The target is the Toprim domain of recombination protein RecR from Hydrogenovibrio crunogenus.

Target sequence: DQLCIVETPTDVVAIEQSGIYKGQYFVLMGHLSPIDGIGPDELGLPILRDRLAQGEIQELILATNPTVEGEATAHYIQQMAIEFNISVTRLAQGIP

Starting nanobody, numbered sequentially like the target: EVQLVESGGGVVQPGGSLRLSCAASGFPLSDADNYWYRQAAGIERELIASISIGGKTKYVDSVKGRFTISRDNSENTMYLQMNSLRAEDTGLYYCASILSVRYRGREVLMAYWGQGTLVTVSS

Folding the sequences together gives this model.
Amino acid sequence: DQLCIVETPTDVVAIEQSGIYKGQYFVLMGHLSPIDGIGPDELGLPILRDRLAQGEIQELILATNPTVEGEATAHYIQQMAIEFNISVTRLAQGIP
Amino acid sequence: EVQLVESGGGVVQPGGSLRLSCAASGFPLSDADNYWYRQAAGIERELIASISIGGKTKYVDSVKGRFTISRDNSENTMYLQMNSLRAEDTGLYYCASILSVRYRGREVLMAYWGQGTLVTVSS
């Protein structure tokens, strides 16, 4: 019932090395990038929204990179999740 | 390498039909939830049809009764049969998949998109 949002499959490996997180992952395969023409639709965020609408996820952990693009992506997803009453946590890169 | 490739788009008169195909490689469509989206100029991309891993289909109201999503697992190809086409159906049509894999006991969901195929409904 936890879902961790990451940008790439390599991020999954990094988080799994900590041994702390035990939930599911959703890999975006990218990030929002206005200069590359990658908006929410191009990143596939409607698919994520549909997944959240199924009601199986109670906590969303935003683990995109600490870059301008990663923070923008996290912010968008946080706003999207508000309508589903899902608890949202923004994870800093690296293990706390 | 995972790839989704759409085809079957074209120009058609109102009332006509088209069948779109989405050929997948690198994973079996039977292991994924699969989707068709469309995007008209100046509008955000809209989900129009889905078919789940278990075969359950869903449609938005604007296409119900006119469009049918299907999947042929032996061809690893998903289809969108579009009937009774209207001018408002004009746009780029994209297929998409959410693939579920397991890594060290964790479910990992990965989203993949095709590049789109253009459908123009014009008299």
């Amino acid at each position: 019932d936890q879902l961790c949002i990451v940008e790439t499959p390599t991020d999954v490996v990094a988080i799994e090395q900590s041994g702390i997180y035990k939930g599911q992952y959703f890999v975006l395969m990218g990030h929002l990038s206005p200069i590359d023409g990658i908006g929410p639709d191009e990143l596939g965020l409607p698919i994520l929204r549909d997944r959240l609408a199924q009601g199986e996820i109670q906590e969303l952990i935003l683990a995109t990179n600490p870059t301008v693009e990663g923070e923008a992506t996290a912010h968008y997803i946080q706003q999207m999740a508000i309508e589903f009453n899902i608890s949202v946590t923004r994870l800093a890169q690296g293990i706390p | 390498e995972v790839q989704l490739v759409e085809s079957g788009g074209g120009v058609v008169q109102p009332g006509g039909s088209l069948r779109l195909s989405c050929a997948a490689s690198g994973f079996p469509l039977s292991d994924a939830d699969n989707y068709w989206y469309r995007q008209a100029a100046g509008i955000e991309r809209e989900l129009i049809a889905s078919i789940s891993i278990g075969g359950k289909t869903k449609y938005v109201d604007s296409v119900k009764g006119r469009f049918t999503i299907s999947r042929d697992n032996s061809e690893n190809t998903m289809y969108l049969q579009m009937n009774s086409l209207r001018a408002e159906d004009t746009g780029l049509y994209y297929c998409a998949s959410i693939l579920s894999v397991r890594y060290r006991g964790r479910e990992v969901l990965m989203a993949y998109w095709g590049q789109g195929t253009l459908v123009t409904v014009s008299s």

All structures here come from modelling, and their effects on binding are computed, not measured.

Trial 1 makes the change Ile98→Phe in the binder's CDR3 and gives a poorer predicted binder than the start, which remains the template (the best design so far). Ile98 rests against target Phe26 and Ile47. A rigid ring may fit this hydrophobic patch badly, but the variant cannot be placed reliably.

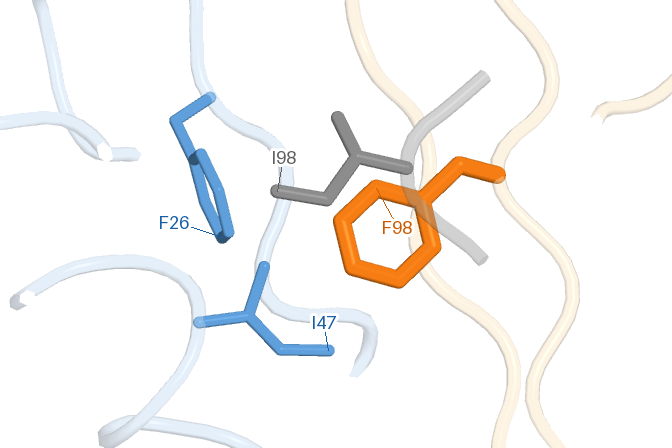
Ile98→Phe near target Phe26 and Ile47, with the old side chain gray, the new one orange and target residues blue. Each close-up shows one of several predicted models, with close polar atoms joined by dashes; some don't hold up in repeat predictions, and the text doesn't count them.

Trial 2 pairs Arg106→Trp with Val108→Met, both in CDR3, and is computed to be unfavorable. Arg106 forms a salt bridge with target Glu16 and a hydrogen bond to the Lys22 backbone, while Val108 meets target Val12 and Tyr25. Tryptophan cannot keep the salt bridge, though the new geometry is uncertain and either change could be responsible.

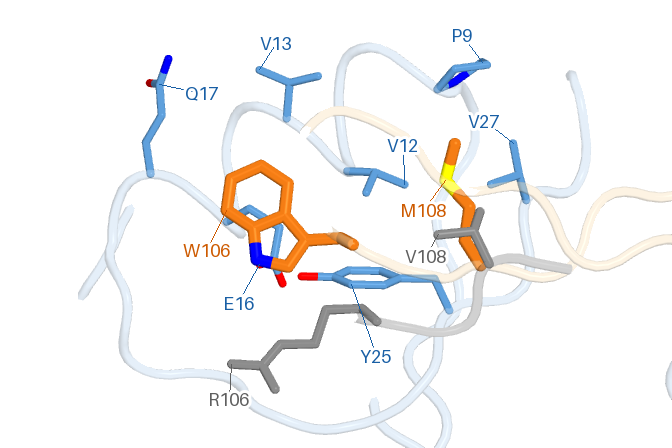
Arg106→Trp and Val108→Met, overlaid on the template's pose near target Val12, Glu16 and Tyr25.

With Ala96→Leu and Met110→Trp in CDR3, trial 3 is predicted to bind far more weakly. Ala96 contacts target Ile47, and Met110 contacts target Val27. Both replacements are larger, so crowding is plausible, but no dependable structure confirms it.

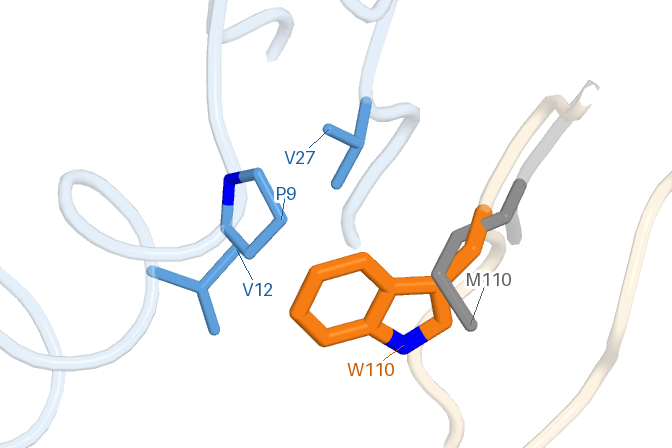
Met110→Trp near target Pro9, Val12 and Val27.

Trial 4, Tyr103→Ala with Tyr112→Leu in CDR3, is inferior by the score. Tyr103 lies along a target helix at Val12, Val13 and Glu16, and Tyr112 touches target Met29. Removing both rings probably leaves less surface buried, although the variant's placement is unresolved.

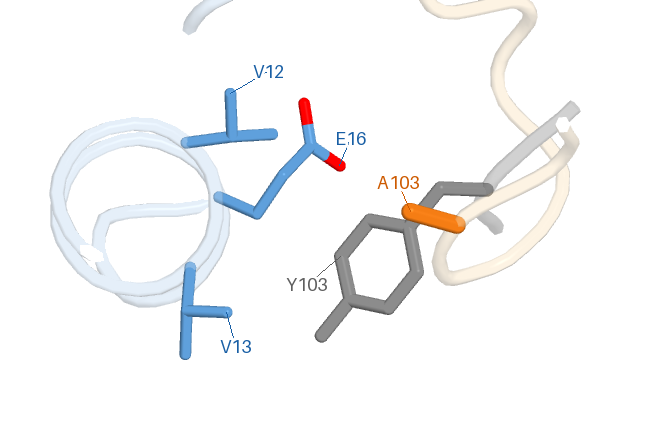
Tyr103→Ala near target Val12, Val13 and Glu16.

Trial 5 makes Tyr103→Asn alone and is expected to give a weaker binder. Its contacts are uncertain, but a short polar amide seems a poor substitute for a ring against the helix's valines.

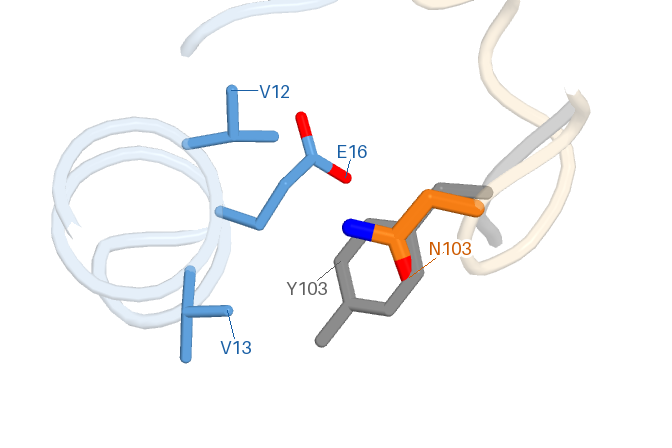
Tyr103→Asn beside target Val12, Val13 and Glu16.

In trial 6, the CDR3 changes Arg104→Leu and Leu109→Tyr yield a poorer predicted binder. Arg104 only grazes target Glu16. Leu109 is more involved, pairing its backbone with a target strand at Tyr25 and Val27 and leaning on Phe26. Tyrosine might disturb that arrangement, but without a reliable pose the cause stays open.

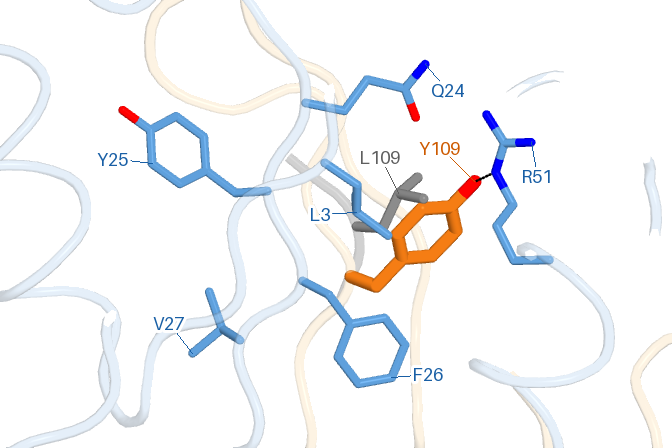
Leu109→Tyr near target Tyr25, Phe26, Val27 and Arg51.

Trial 7, Ile98→Leu, is predicted to bind far more tightly and becomes the template. Leucine touches the same target residues, Phe26 and Ile47, while binder Glu107 gains a hydrogen bond to target Gln24. These contacts hardly explain so large a gain. Moving the side chain's branch one carbon outward may improve the fit without the bulk of phenylalanine.

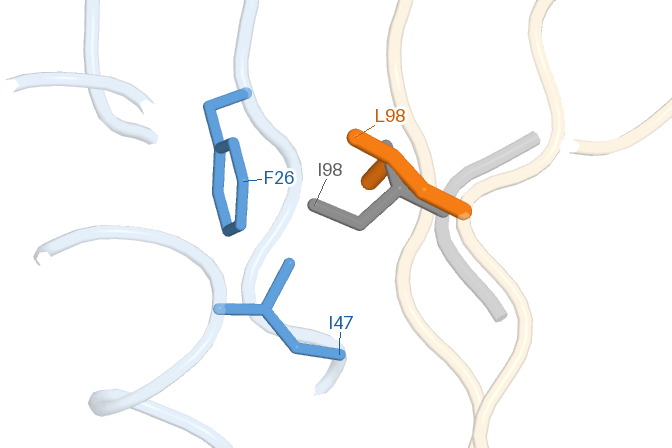
Ile98→Leu beside target Phe26 and Ile47.

Tyr103→Lys, in trial 8, is computed to be unfavorable. The template's tyrosine covers target Val13 and Glu16, whereas lysine only brushes Val13 and forms no salt bridge with Glu16. The binder also loses the hydrogen bond from Glu107 to target Gln24 and the contact of Met110 with target Met29. A broad ring appears more useful here than a positive charge.

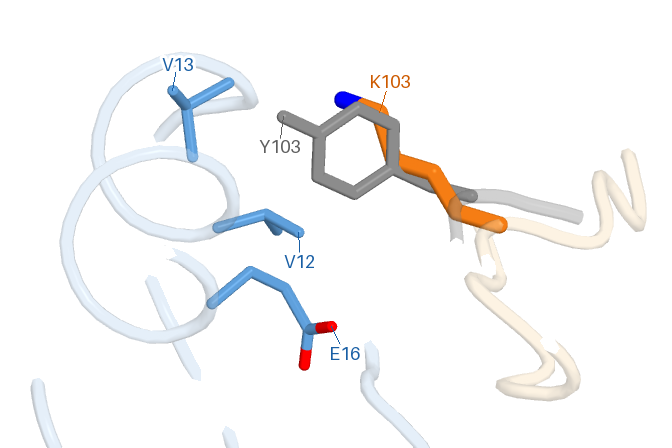
Tyr103→Lys near target Val12, Val13 and Glu16.

Trial 9 combines Arg104→Tyr with Val108→Ile and is expected to bind more weakly. Tyr104 makes fuller contact with target Glu16, and Ile108 keeps valine's partners, target Val12 and Tyr25. However, binder Tyr103 shifts from Glu16 to Val12, and binder Met110 and Tyr112 both leave target Met29. Those losses may outweigh the local gain.

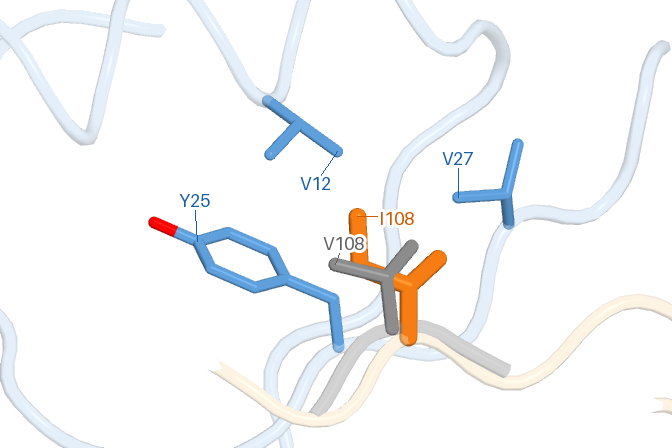
Val108→Ile near target Val12, Tyr25 and Val27.

Trial 10 introduces Glu107→Arg and Ala111→Leu in CDR3; it is superior by the score, and both changes enter the template. Arg107 keeps the backbone hydrogen bond to target Tyr25 and lies against Gln24 instead of hydrogen bonding to it, though it brings a like charge near target Arg51. Leu111 trades alanine's contact with target Phe26 for Gly44, Ile47 and a backbone hydrogen bond to Val27. The extended strand pairing may offset hydrogen bonds lost from the framework to target Asp41 and Asp50, but neither change can be credited alone.

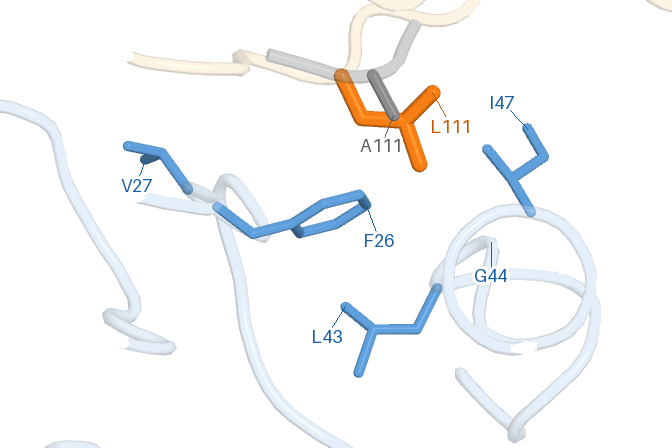
Ala111→Leu near target Phe26, Val27, Gly44 and Ile47.

Arg106→Tyr makes trial 11 a far poorer predicted binder. Arginine lies against target Glu16, Lys22 and Tyr25 and pairs its charge with Glu16. Losing that salt bridge is a likely cause, though the variant has no trustworthy placement.

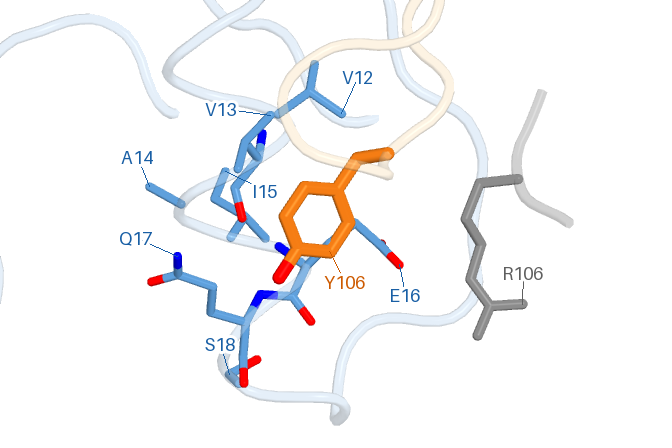
Arg106→Tyr, overlaid on the template's pose near target Val13, Glu16 and Gln17.

Trial 12, Arg106→Trp with Val108→Trp, is computed to be strongly unfavorable. It removes the charge facing target Glu16 and puts a bulky ring where valine meets target Val12 and Tyr25. Either could hurt, and the resulting contacts are uncertain.

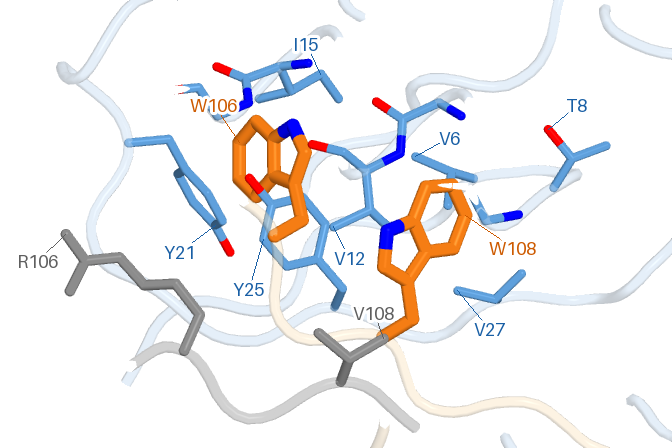
Arg106→Trp and Val108→Trp, overlaid on the template's pose near target Val12, Glu16 and Tyr25.

Trial 13 joins Lys56→Ser in CDR2 to Leu111→Pro; it is expected to be a stronger binder and becomes the template. Neither residue at 56 touches the target consistently. Proline, which lacks a backbone NH, gives up the hydrogen bond to target Val27 and moves from Gly44 and Ile47 to Phe26. In the binder's framework, Tyr37 and Gln39 regain hydrogen bonds to target Asp50 and Asp41, respectively. Proline may shape the loop so that the framework seats better, although a contribution from Ser56 is not excluded.

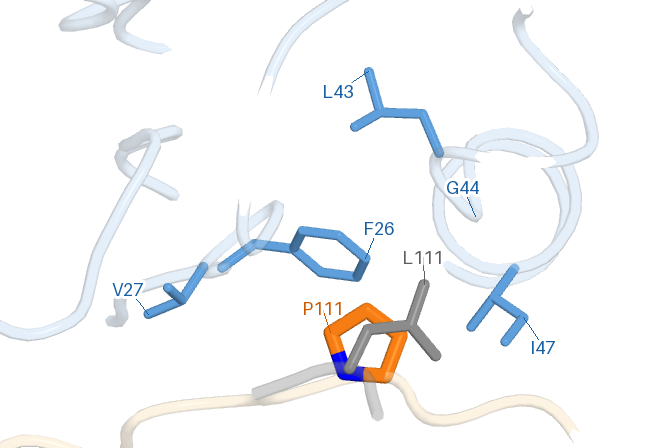
Leu111→Pro near target Phe26, Val27, Gly44 and Ile47.

In trial 14, Pro111→Trp is inferior by the score. Tryptophan restores the backbone hydrogen bond to target Val27 and reaches Leu43, Gly44 and Ile47, but it leaves Phe26, and both framework hydrogen bonds disappear again. More contact at this position apparently does not repay the losses elsewhere.

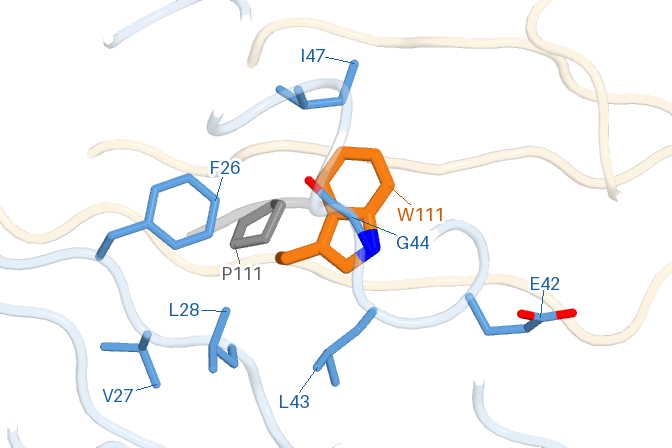
Pro111→Trp near target Phe26, Val27, Leu43, Gly44 and Ile47.

With Arg106→Trp and Arg107→Leu, trial 15 is predicted to bind much more weakly. Trp106 offers target Glu16 a hydrogen bond in place of the salt bridge and loses touch with Lys22 and Tyr25. Leu107 retains the contacts with target Gln24 and Tyr25 and removes the like charge near Arg51. Position 106 is therefore the likelier source of the loss.

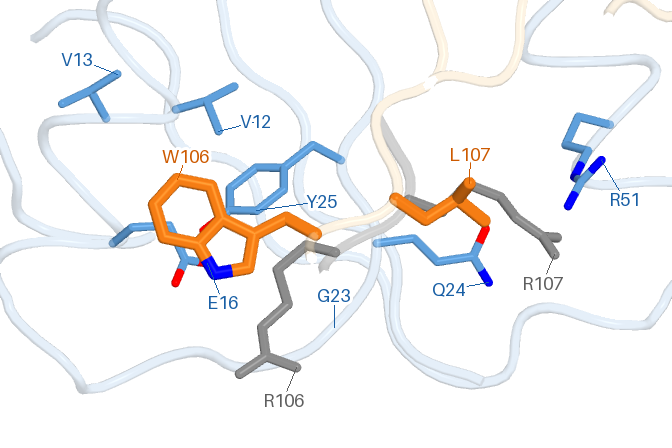
Arg106→Trp and Arg107→Leu near target Glu16, Gln24, Tyr25 and Arg51.

Trial 16, Leu98→Val with Tyr103→Leu, gives a poorer predicted binder. The shorter Val98 loses target Phe26 and only skims Ile47 and Arg51, while Leu103 meets target Val12 instead of Val13 and Glu16. A new salt bridge between binder Asp33 and target Arg51 seems insufficient to make up for the thinner packing.

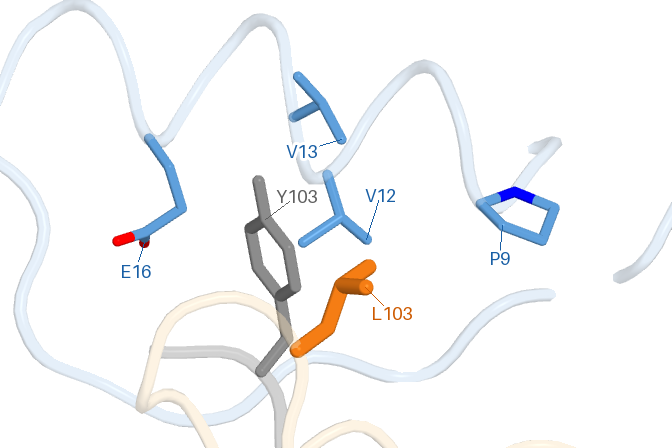
Tyr103→Leu near target Val12, Val13 and Glu16.

Met110→Asp, in trial 17, is computed to be highly unfavorable. Methionine spans target Val27 and Met29, whereas aspartate reaches only Met29. Besides losing that hydrophobic contact, the variant probably pays for stripping water from a carboxylate beside a nonpolar surface.

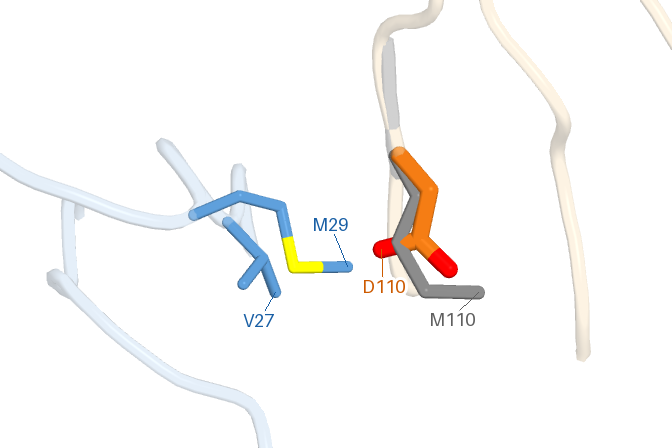
Met110→Asp beside target Val27 and Met29.

Trial 18 makes Leu109→Glu and Pro111→Leu and is expected to be a weaker binder. Glu109 keeps the strand pairing and forms a salt bridge with target Arg51, but neither new residue touches target Phe26. As in the other variants with a large residue at 111, the framework hydrogen bonds to target Asp41 and Asp50 are absent. The added charge pair appears not to cover these losses.

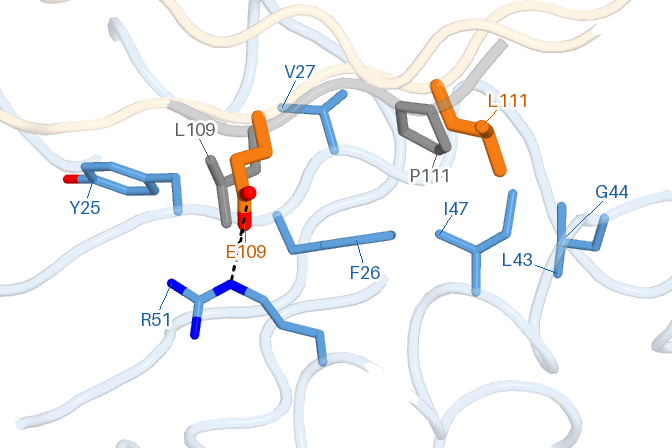
Leu109→Glu and Pro111→Leu near target Phe26, Gly44, Ile47 and Arg51.

Trial 19 applies Arg106→Tyr to the current template and is far inferior by the score. Tyrosine lies against target Glu16, Lys22 and Gly23 but lacks the salt bridge and the Tyr25 contact. Binder Arg107 and Leu109 also lose their contacts with target Gln24 and Arg51, respectively. This suggests that an aromatic ring cannot replace arginine's charge and reach.

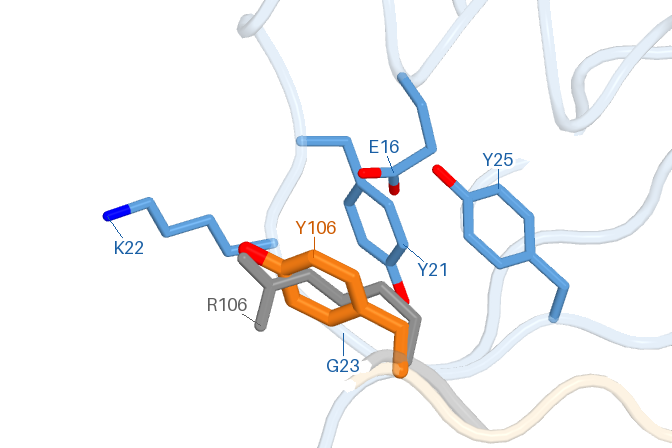
Arg106→Tyr near target Glu16, Lys22, Gly23 and Tyr25.

The best design is the template from trial 13, which is predicted to bind far more tightly than the start. It differs from the start by Lys56→Ser, Ile98→Leu, Glu107→Arg and Ala111→Pro.

Final sequence: EVQLVESGGGVVQPGGSLRLSCAASGFPLSDADNYWYRQAAGIERELIASISIGGSTKYVDSVKGRFTISRDNSENTMYLQMNSLRAEDTGLYYCASLLSVRYRGRRVLMPYWGQGTLVTVSS

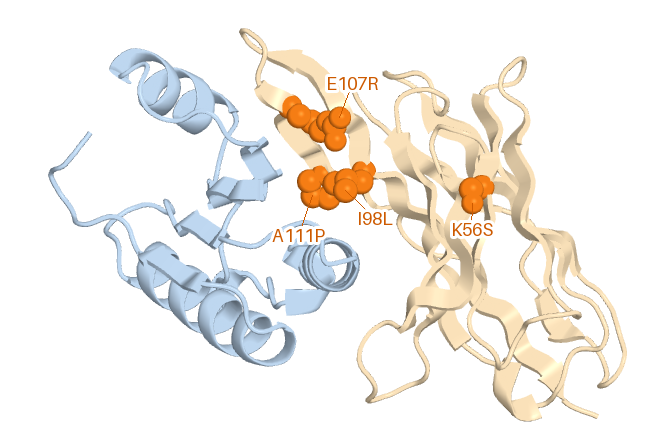
The final complex, with the target pale blue, the binder pale orange and side chains that differ from the start as orange spheres.

The predictions favor a binder whose CDR3 backbone pairs with the target strand at Tyr25 and Val27 through positions 107 and 109, flanked by moderately sized hydrophobic side chains. Leu98, against target Phe26 and Ile47, is the clearest single gain. Val108 covers target Val12 and Tyr25, Leu109 covers Phe26, and Met110 covers Val27 and Met29. At the target helix bearing Glu16, the favored binder residues are an aromatic Tyr103 and a positively charged Arg106.

Arg107, Ser56 and Pro111 each enter as one of a pair of changes, so their individual value is less certain, but proline outranks tryptophan at 111 and accompanies the framework hydrogen bonds from Tyr37 and Gln39. The predictions argue most strongly against aromatic residues at 106 and aspartate at 110. They also disfavor removing the ring at 103, placing phenylalanine at 98 and, on the evidence of paired changes only, enlarging 96, 108, 109 or 110.